# Interface mutations in a minibinder against THEM4

The binder covers a patch of β-strands and adjoining loops on the acyl-coenzyme A thioesterase THEM4, where basic side chains lie beside exposed hydrophobic and polar ones. It is a 64-residue helical minibinder that meets this surface mainly through helix 2, helix 4 and the loop preceding helix 4. All structures and binding effects are computed predictions, with no experimental measurement behind them.

Target sequence: MKTNCTHKQPNAGSCFVCGRDNPVGLRMQFYDDGKDTVCSDFTPDQRYQGYPEIVHGGILASILDEVVGRVAMIGDHHRFMMTVNLKVQYRLPVVVDTPLHAVGKVIRIKGRIGKAEGKIFLPDGSVACEAELTLADMPAAIATQSRIEALGWQVDPD

Starting binder sequence: SFFALLNSDDPKDLDRALEVLAQDVKDGKITIDEAIAVIKSFNNIVTKDLSDSELRFILRMAMQ

Predicted structure:
């Protein structure tokens, strides 16, 4: 059981993946284990299809980008890392209306540079796709307190 | 020395070396490609598996 992901992480207002107020977004919620792992569940419907009844690969990539990038904020919700490289391997097609379990995990974070990986699991436990990311700290001049406030960065209730 | 920072296993020393290289690029003392070549010549454990494109992006962020 990989489910010690009980510490809820903040959501933004407008982010495509986590934005609570984005009418075209995924509105996903994220939890971490306080150590090295971020989890999220999502069931994409037909709005997110590419080929008929198959979830668009870009949607899966955006989920992987978010769940993996969020490992940087375990223990510090104001540590923002930008994706420097996202490498995705697709293994199985995802049919719309399939409940997905996304997991991101730290490989290493050393100074301003991080490496992390992620997987999206189907209900039978098989891996639909996976990613490796290179992450780097957002420059302090960009990650100001006023910009965090404009982001709407807050832990929302369940 | 600067080259000692690039050879260090302490991530803070690498961060400092990146700041120095980024400032030198901003000042026109070296090109960004020259900065990348310097980083790669030291085979630092933190950066040794990064591509030129990844290093370029990281240097550009440090130039902010």
């Amino acid at each position: 059981m990989k489910t010690n992901c009980t510490h809820k992480q903040p959501n933004a207002g407008s982010c495509f993946v986590c934005g609570r107020d984005n009418p075209v977004g995924l509105r996903m919620q994220f939890y971490d284990d306080g150590k090295d792992t971020v989890c999220s569940d999502f069931t994409p419907d037909q709005r997110y299809q590419g080929y008929p009844e198959i979830v668009h690969g870009g949607i899966l990539a955006s989920i992987l980008d978010e769940v993996v990038g969020r490992v940087a904020m375990i223990g510090d919700h104001h540590r923002f890392m930008m994706t420097v490289n996202l490498k995705v391997q697709y293994r199985l097609p995802v049919v719309v209306d399939t409940p997905l379990h996304a997991v991101g995990k730290v490989i290493r974070i050393k100074g301003r540079i991080g490496k992390a990986e992620g997987k999206i699991f189907l209900p039978d436990g098989s891996v639909a796709c996976e990613a490796e990311l290179t992450l780097a700290d957002m420059p302090a001049a960009i990650a100001t307190q006023s910009r965090i406030e404009a982001l709407g960065w807050q832990v929302d209730p369940d | 020395s600067f080259f000692a920072l690039l050879n260090s296993d302490d991530p803070k020393d690498l961060d400092r070396a990146l700041e120095v290289l980024a400032q030198d690029v901003k000042d026109g003392k070296i090109t960004i490609d020259e900065a990348i070549a310097v980083i790669k010549s030291f085979n630092n454990i933190v950066t040794k598996d990064l591509s030129d494109s990844e290093l370029r992006f990281i240097l550009r962020m440090a130039m902010q």

Mutations always refer to the binder, and all residues numbered 82 or higher belong to the target. Each variant is made from and compared with the working design, the best sequence up to that point, which is initially the starting binder.

## E54M

Glu54, on binder helix 4, rests against target Val84, hydrogen-bonds to Asn85 and Thr134, and forms a salt bridge with Lys115. Replacing it with methionine is predicted to weaken binding, and glutamate stays. The variant cannot be placed reliably on the target, so its contacts are unknown. Methionine has similar reach but presumably cannot replace the polar interactions of the carboxylate.

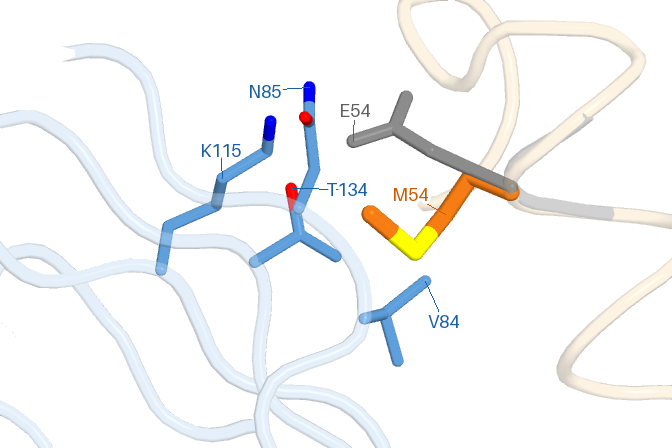
E54M overlaid on the working design's pose, with the old side chain in gray, the new one in orange, and target Val84, Asn85, Lys115 and Thr134 in blue. Each close-up shows one of several predicted models, with close polar atoms joined by dashes; the discussion ignores those that don't recur across predictions.

## E54R

Arginine reverses the charge at the same position, where glutamate engages target Asn85, Thr134 and Lys115. The variant underperforms in silico and is set aside. Its bound arrangement is uncertain, but a long cation is likely a poor neighbor for Lys115.

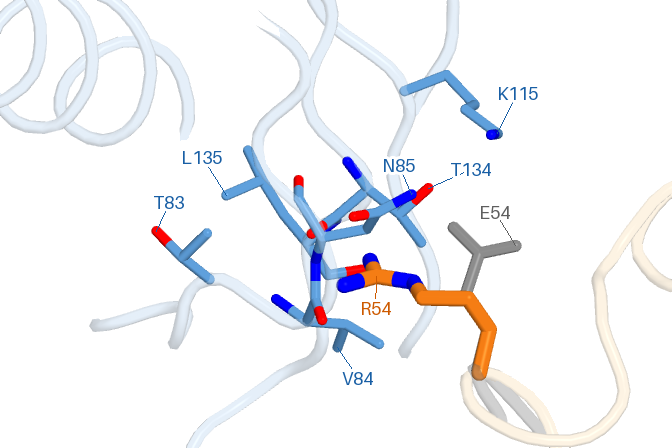
E54R overlaid on the working design's pose, near target Val84, Asn85, Lys115 and Thr134.

## D15Y

Asp15, on binder helix 2, lies against the target loop at Gly111 and Arg112, forming a hydrogen bond to the Arg112 backbone and a salt bridge to its side chain. With tyrosine here, predicted affinity falls, so aspartate is retained. No dependable complex emerges. The neutral ring probably cannot reproduce the acid's hold on both parts of the arginine.

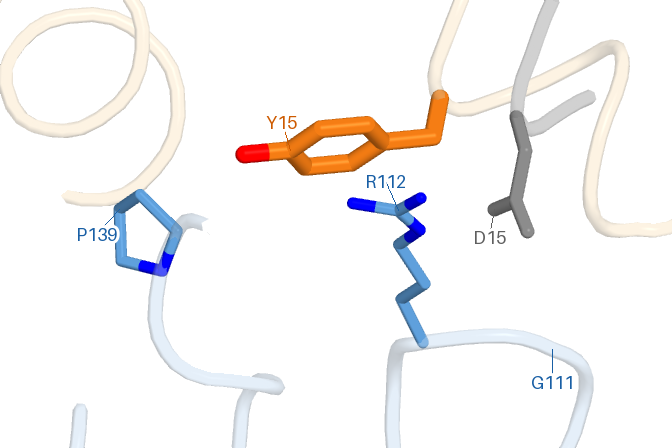
D15Y with target Gly111, Arg112 and Pro139.

## D15W

Tryptophan replaces Asp15, exchanging the acid that pairs with target Arg112 for a broad indole ring. This variant is a poorer predicted binder and is dropped. Its position on the target is unresolved. Aromatic rings can stack against arginine, but any such benefit appears too small to repay the loss of aspartate.

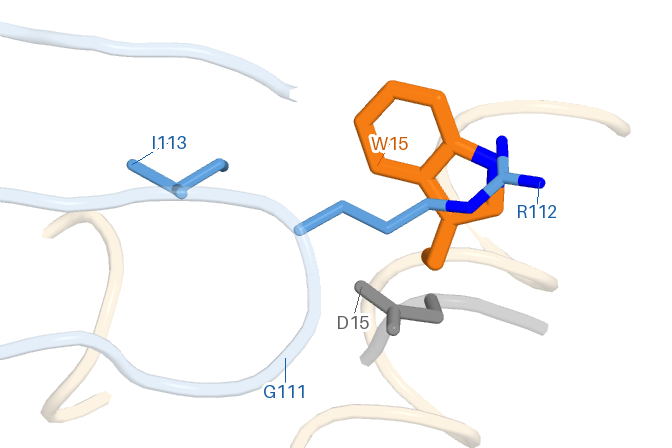
D15W with target Gly111, Arg112 and Ile113.

## V46A

Val46, in the binder loop before helix 4, touches target Lys110 and Ile113. Trimming it to alanine leaves predicted affinity about the same, and the working design keeps valine. Ala46 still reaches Lys110 but not Ile113, and the salt bridge from binder Glu54 to Lys115 also disappears. Neither contact seems indispensable, which hints that Glu54 contributes more than charge pairing.

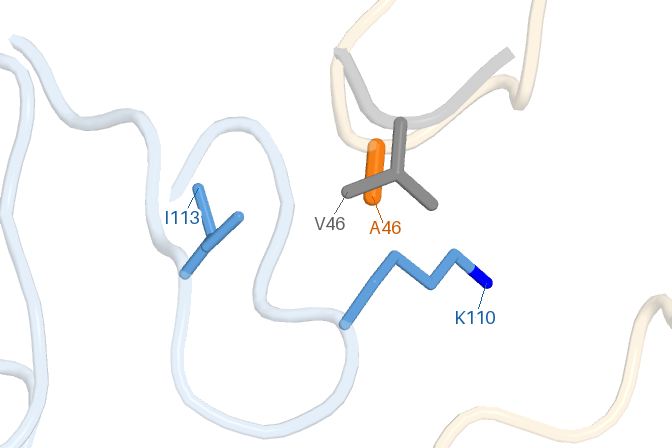
V46A with target Lys110 and Ile113.

## D49I/E54D

Isoleucine replaces loop residue Asp49, which forms a salt bridge with target Arg108, while aspartate replaces Glu54, the partner of Asn85, Thr134 and Lys115. The pair is predicted to weaken binding and is not kept. The modelled complex is too uncertain to supply contacts. Lost charge at position 49, shorter reach at position 54, or both could be responsible.

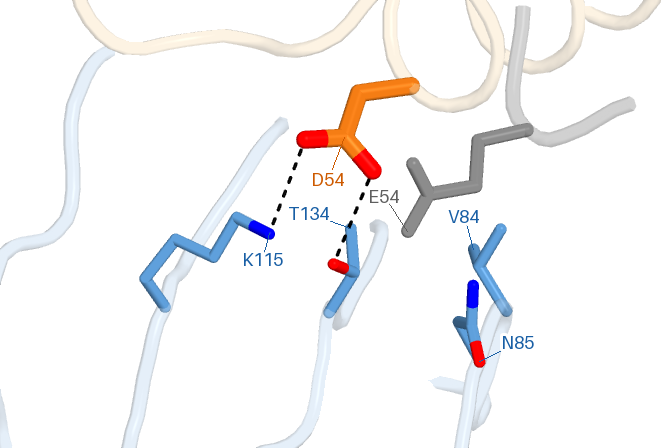
The E54D mutation with target Val84, Asn85, Lys115 and Thr134.

## L14G

Leu14, on binder helix 2, has no persistent contact with the target and is changed to glycine. The variant outperforms the starting sequence in silico and becomes the working design.

Gly14 also stays clear of the target. Elsewhere, binder Lys48 gains a backbone hydrogen bond to Arg108, while Pro11 and Val46 lose contact with Lys110, and Gln64 with Pro139. Removing the side chain may let the binder settle differently, but these shifts do not clearly explain the gain, and glycine usually destabilizes helices.

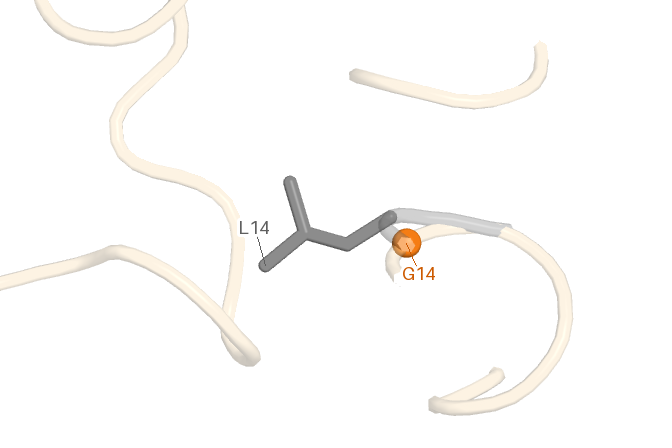
L14G, with no target residue near enough to be drawn.

## I45P

In the working design, loop residue Ile45 leans on target Lys110. Proline at this position gives a poorer predicted binder, so isoleucine remains. Pro45 makes no lasting target contact, binder Leu18 loses its contact with Arg112, and the Lys48 hydrogen bond to Arg108 disappears. Proline's restricted backbone may reshape the loop and shift the binder more widely.

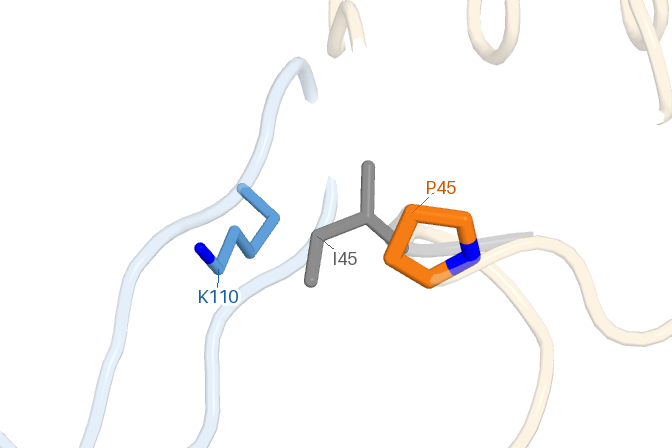
I45P with target Lys110.

## I58E/M61V

Two residues of helix 4 change together. Ile58, which contacts target Val84 and Ile113, becomes glutamate, and Met61, which contacts Met82, Ala136 and Pro139, becomes valine. Predicted affinity falls sharply, and neither mutation is retained. No reliable binding mode is found. A charge facing hydrophobic residues is probably costly, and valine is shorter and less suited to a helix than methionine, but the two effects cannot be separated.

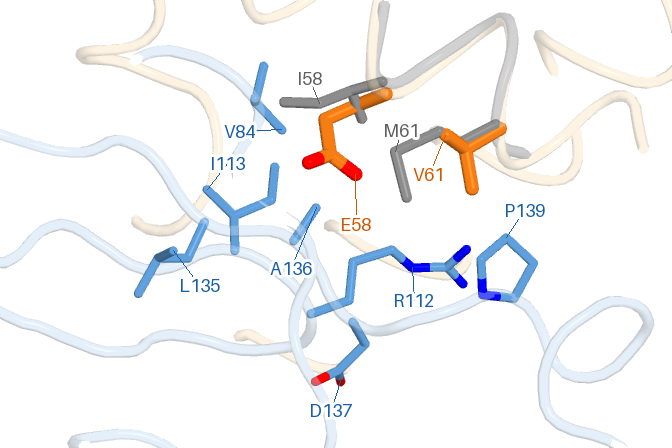
I58E/M61V overlaid on the working design's pose, near target Val84, Arg112, Ile113, Ala136 and Pro139.

## E19D

Glu19, on binder helix 2, lies along target Arg112 and forms a salt bridge with it. Shortening it to aspartate is predicted to strengthen binding greatly, and E19D joins L14G in the working design.

Asp19 keeps the salt bridge while giving up the packing contact. With one fewer rotatable bond, it may hold the charge pair at a lower entropic cost, although the contacts alone do not account for so large a gain.

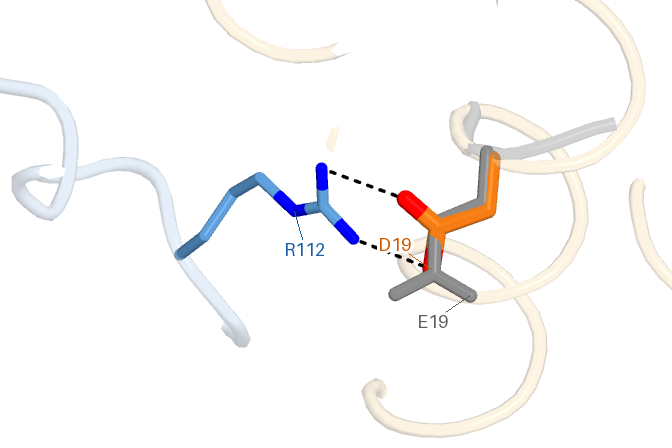
E19D with target Arg112.

## A62Q

Ala62, on helix 4, only grazes target Arg112. The glutamine variant underperforms in silico, and alanine is kept. Gln62 both lies against Arg112 and hydrogen-bonds to it, so added contacts bring no net benefit here. One possibility is that glutamine disturbs an arginine already engaged by binder Asp15 and Asp19.

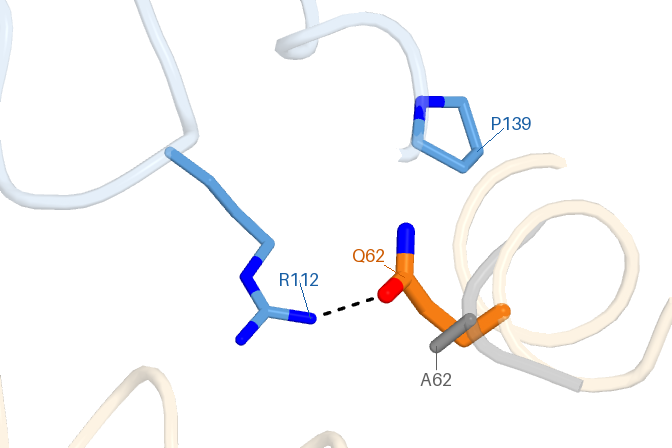
A62Q with target Arg112 and Pro139.

## D15K

Lysine replaces Asp15, which now hydrogen-bonds to target Arg112 through its own backbone in addition to its earlier loop contacts. The result is a far poorer predicted binder and is discarded. Its placement is uncertain, but the mutation removes the acid and probably adds repulsion from Arg112.

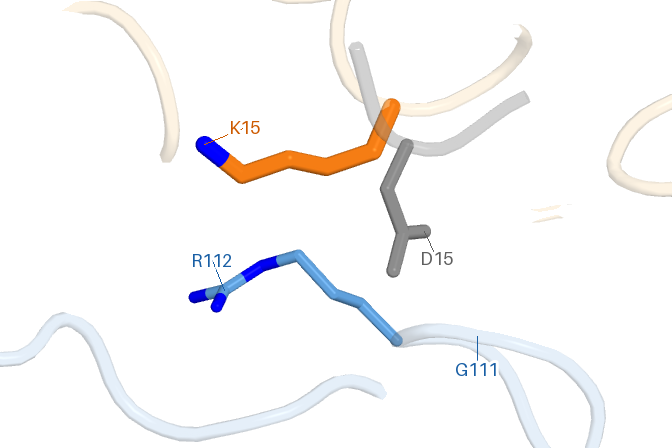
D15K with target Gly111 and Arg112.

## N7R

Asn7, on binder helix 1, makes no sustained target contact and is mutated to arginine. The variant performs about equally in silico and is not adopted. Arg7 does not engage the target either, which probably explains why the added charge is tolerated.

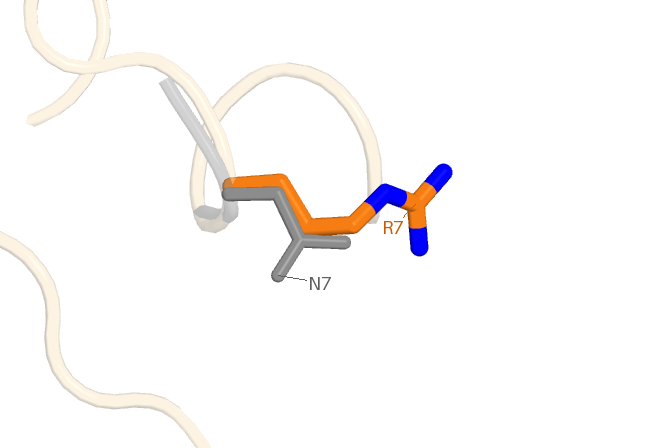
N7R, with no target residue close enough to show.

## S51N

Ser51, in the loop leading into helix 4, has no regular partner on the target. Asparagine leaves predicted binding essentially unchanged, and serine stays. Asn51 brushes target Asn85, apparently too lightly to matter.

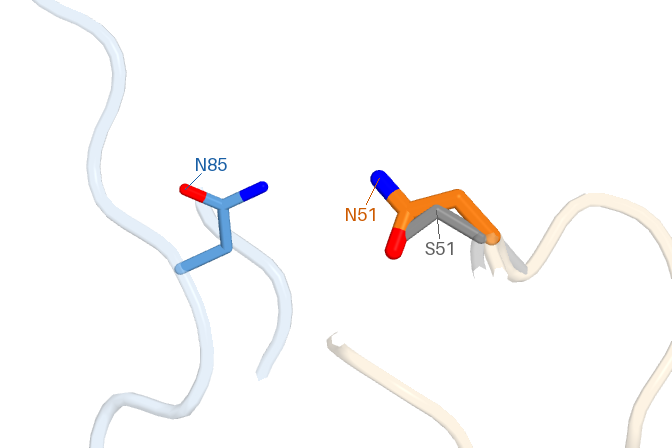
S51N with target Asn85.

## D15W in the L14G/E19D background

Tryptophan again replaces Asp15 against target Gly111 and Arg112, this time with Gly14 and Asp19 nearby on the binder. Predicted affinity falls steeply, and the working design stands. The variant again lacks a well-defined bound structure. Asp19 seems unable to compensate for the loss of Asp15, although both pair with the same arginine.

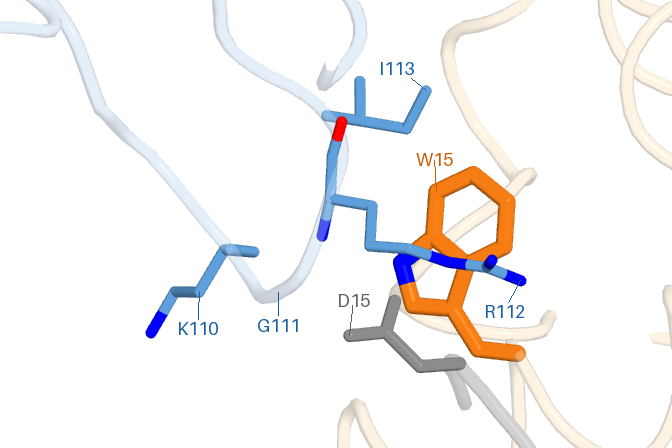
D15W with target Lys110, Gly111, Arg112 and Ile113.

## F2V/M61L

Valine replaces Phe2, a helix 1 residue without stable target contacts, and leucine replaces Met61, which touches target Met82, Ala136 and Pro139. The variant is a better predicted binder, and both mutations enter the working design.

Val2 remains off the interface, while Leu61 keeps Met82 and Pro139 but loses Ala136. Leucine favors helices and is less flexible than methionine, which may suit this hydrophobic patch. An indirect effect of Val2 is also possible, and neither mutation is tested alone.

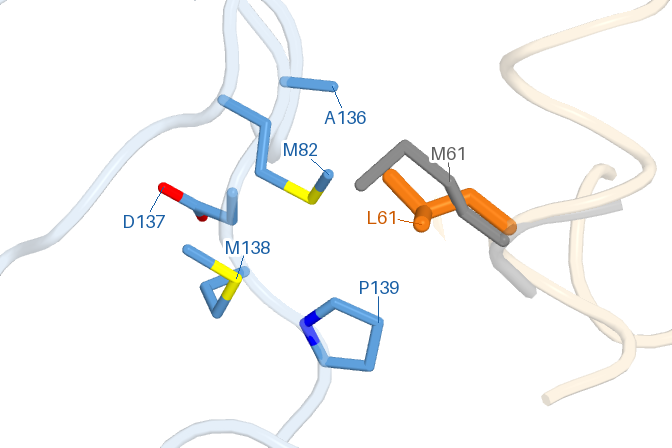
The M61L mutation with target Met82, Ala136, Asp137, Met138 and Pro139.

## D15L

Asp15, still hydrogen-bonded and salt-bridged to target Arg112, becomes leucine, which branches similarly but is nonpolar. The variant underperforms by a wide margin in silico and is not carried forward. Leu15 contacts Arg112 and Ile113 without any of the polar bonds. Binder Leu18 also parts from Arg112, and Val46 from Ile113, suggesting that the aspartate helps seat the surrounding interface.

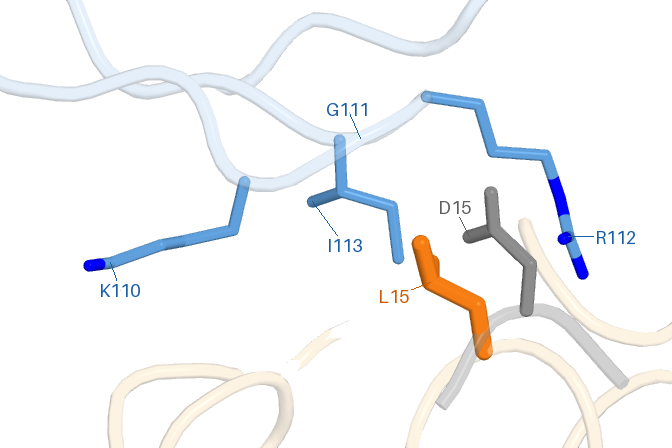
D15L with target Lys110, Gly111, Arg112 and Ile113.

## D15F

Phenylalanine takes the place of Asp15 beside target Gly111 and Arg112. The mutation is predicted to weaken binding severely, so aspartate stays. Phe15 spreads across Lys110, Gly111, Arg112 and Ile113, but the hydrogen bonds and salt bridge vanish, as do the same binder Leu18 and Val46 contacts. As with every replacement tried here, loss of the carboxylate is the likely cause, and broader packing does not offset it.

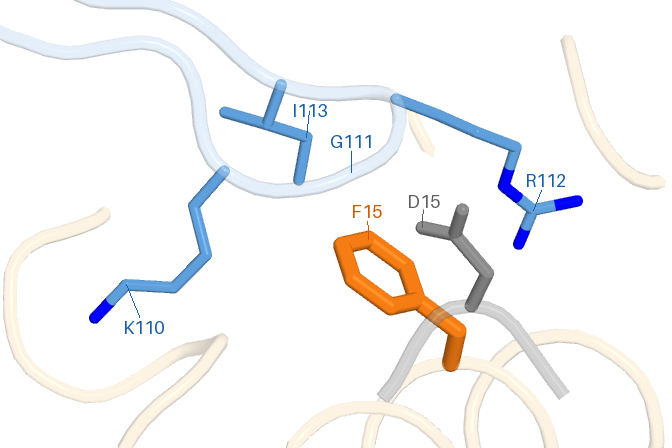
D15F with target Lys110, Gly111, Arg112 and Ile113.

## V46A/E54A

Alanine replaces both Val46, which in the current working design touches target Lys110 and Ile113, and Glu54, which engages Val84, Asn85, Thr134 and Lys115. This is a much poorer predicted binder, and the working design is unchanged.

Ala46 retains only Lys110, which binder Pro11 now also touches. Ala54 just skims Val84 and makes none of the glutamate's polar bonds. Because V46A alone has little effect, E54A is the likelier cause, although that comparison comes from an earlier background.

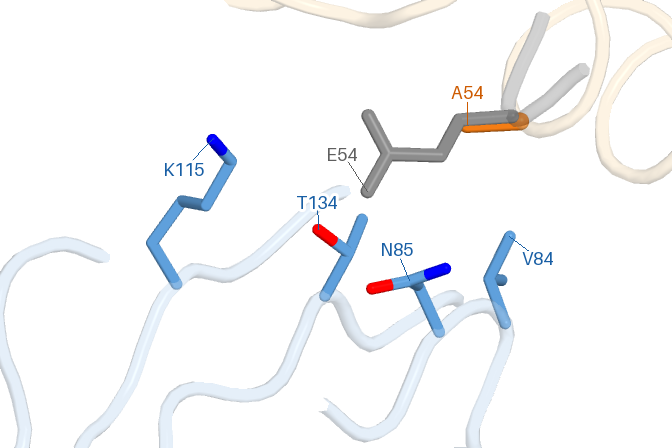
The E54A mutation with target Val84, Asn85, Lys115 and Thr134.

## F2V/L14G/E19D/M61L: the final design

The best design in the series carries F2V/L14G/E19D/M61L. It is a far better predicted binder than the starting sequence, and its interface is modelled with confidence.

Final binder sequence: SVFALLNSDDPKDGDRALDVLAQDVKDGKITIDEAIAVIKSFNNIVTKDLSDSELRFILRLAMQ

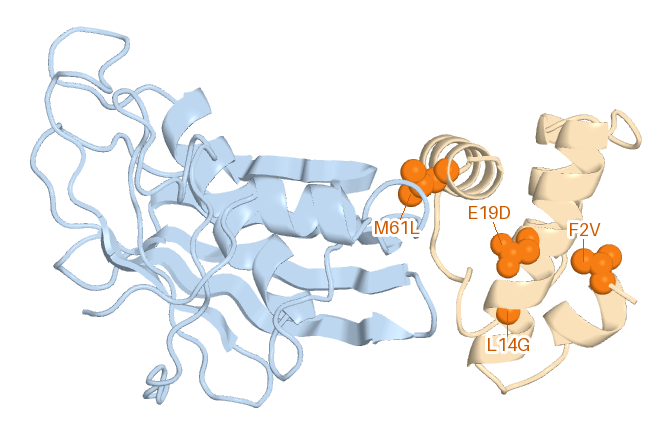
The final complex, with the target in pale blue, the binder in pale orange, and side chains that differ from the start as orange spheres.

## What the predictions favor against THEM4

The predictions favor acidic side chains at two sites. At the target loop, binder Asp15 and Asp19 both pair with Arg112, with Leu18 lying alongside it. Aspartate is preferred at position 15 over the aromatic, aliphatic and basic alternatives tried, and at position 19 it is strongly preferred over glutamate. On the target strands, binder Glu54 links Asn85, Thr134 and Lys115, and every variant lacking it has lower predicted affinity. Binder Asp49 adds a salt bridge to Arg108 and a backbone hydrogen bond to Lys115, though its contribution is not isolated.

The favored design covers the neighboring surface with nonpolar side chains. Binder Val46, Leu50 and Ile58 meet target Ile113, Phe57 and Ile58 meet Val84, and Leu61 meets Met82 and Pro139. Alanine is tolerated at position 46, and leucine at 61 is favored in combination with Val2. Glycine is favored over leucine at position 14, apparently for indirect reasons, while the changes tried at positions 7 and 51 make little difference.

The predictions argue against replacing Asp15 or Glu54, against proline at position 45, and against the I58E/M61V combination. They also caution against enlarging a side chain merely to touch more of the target, since Phe15 and Gln62 both do so and both lower predicted affinity.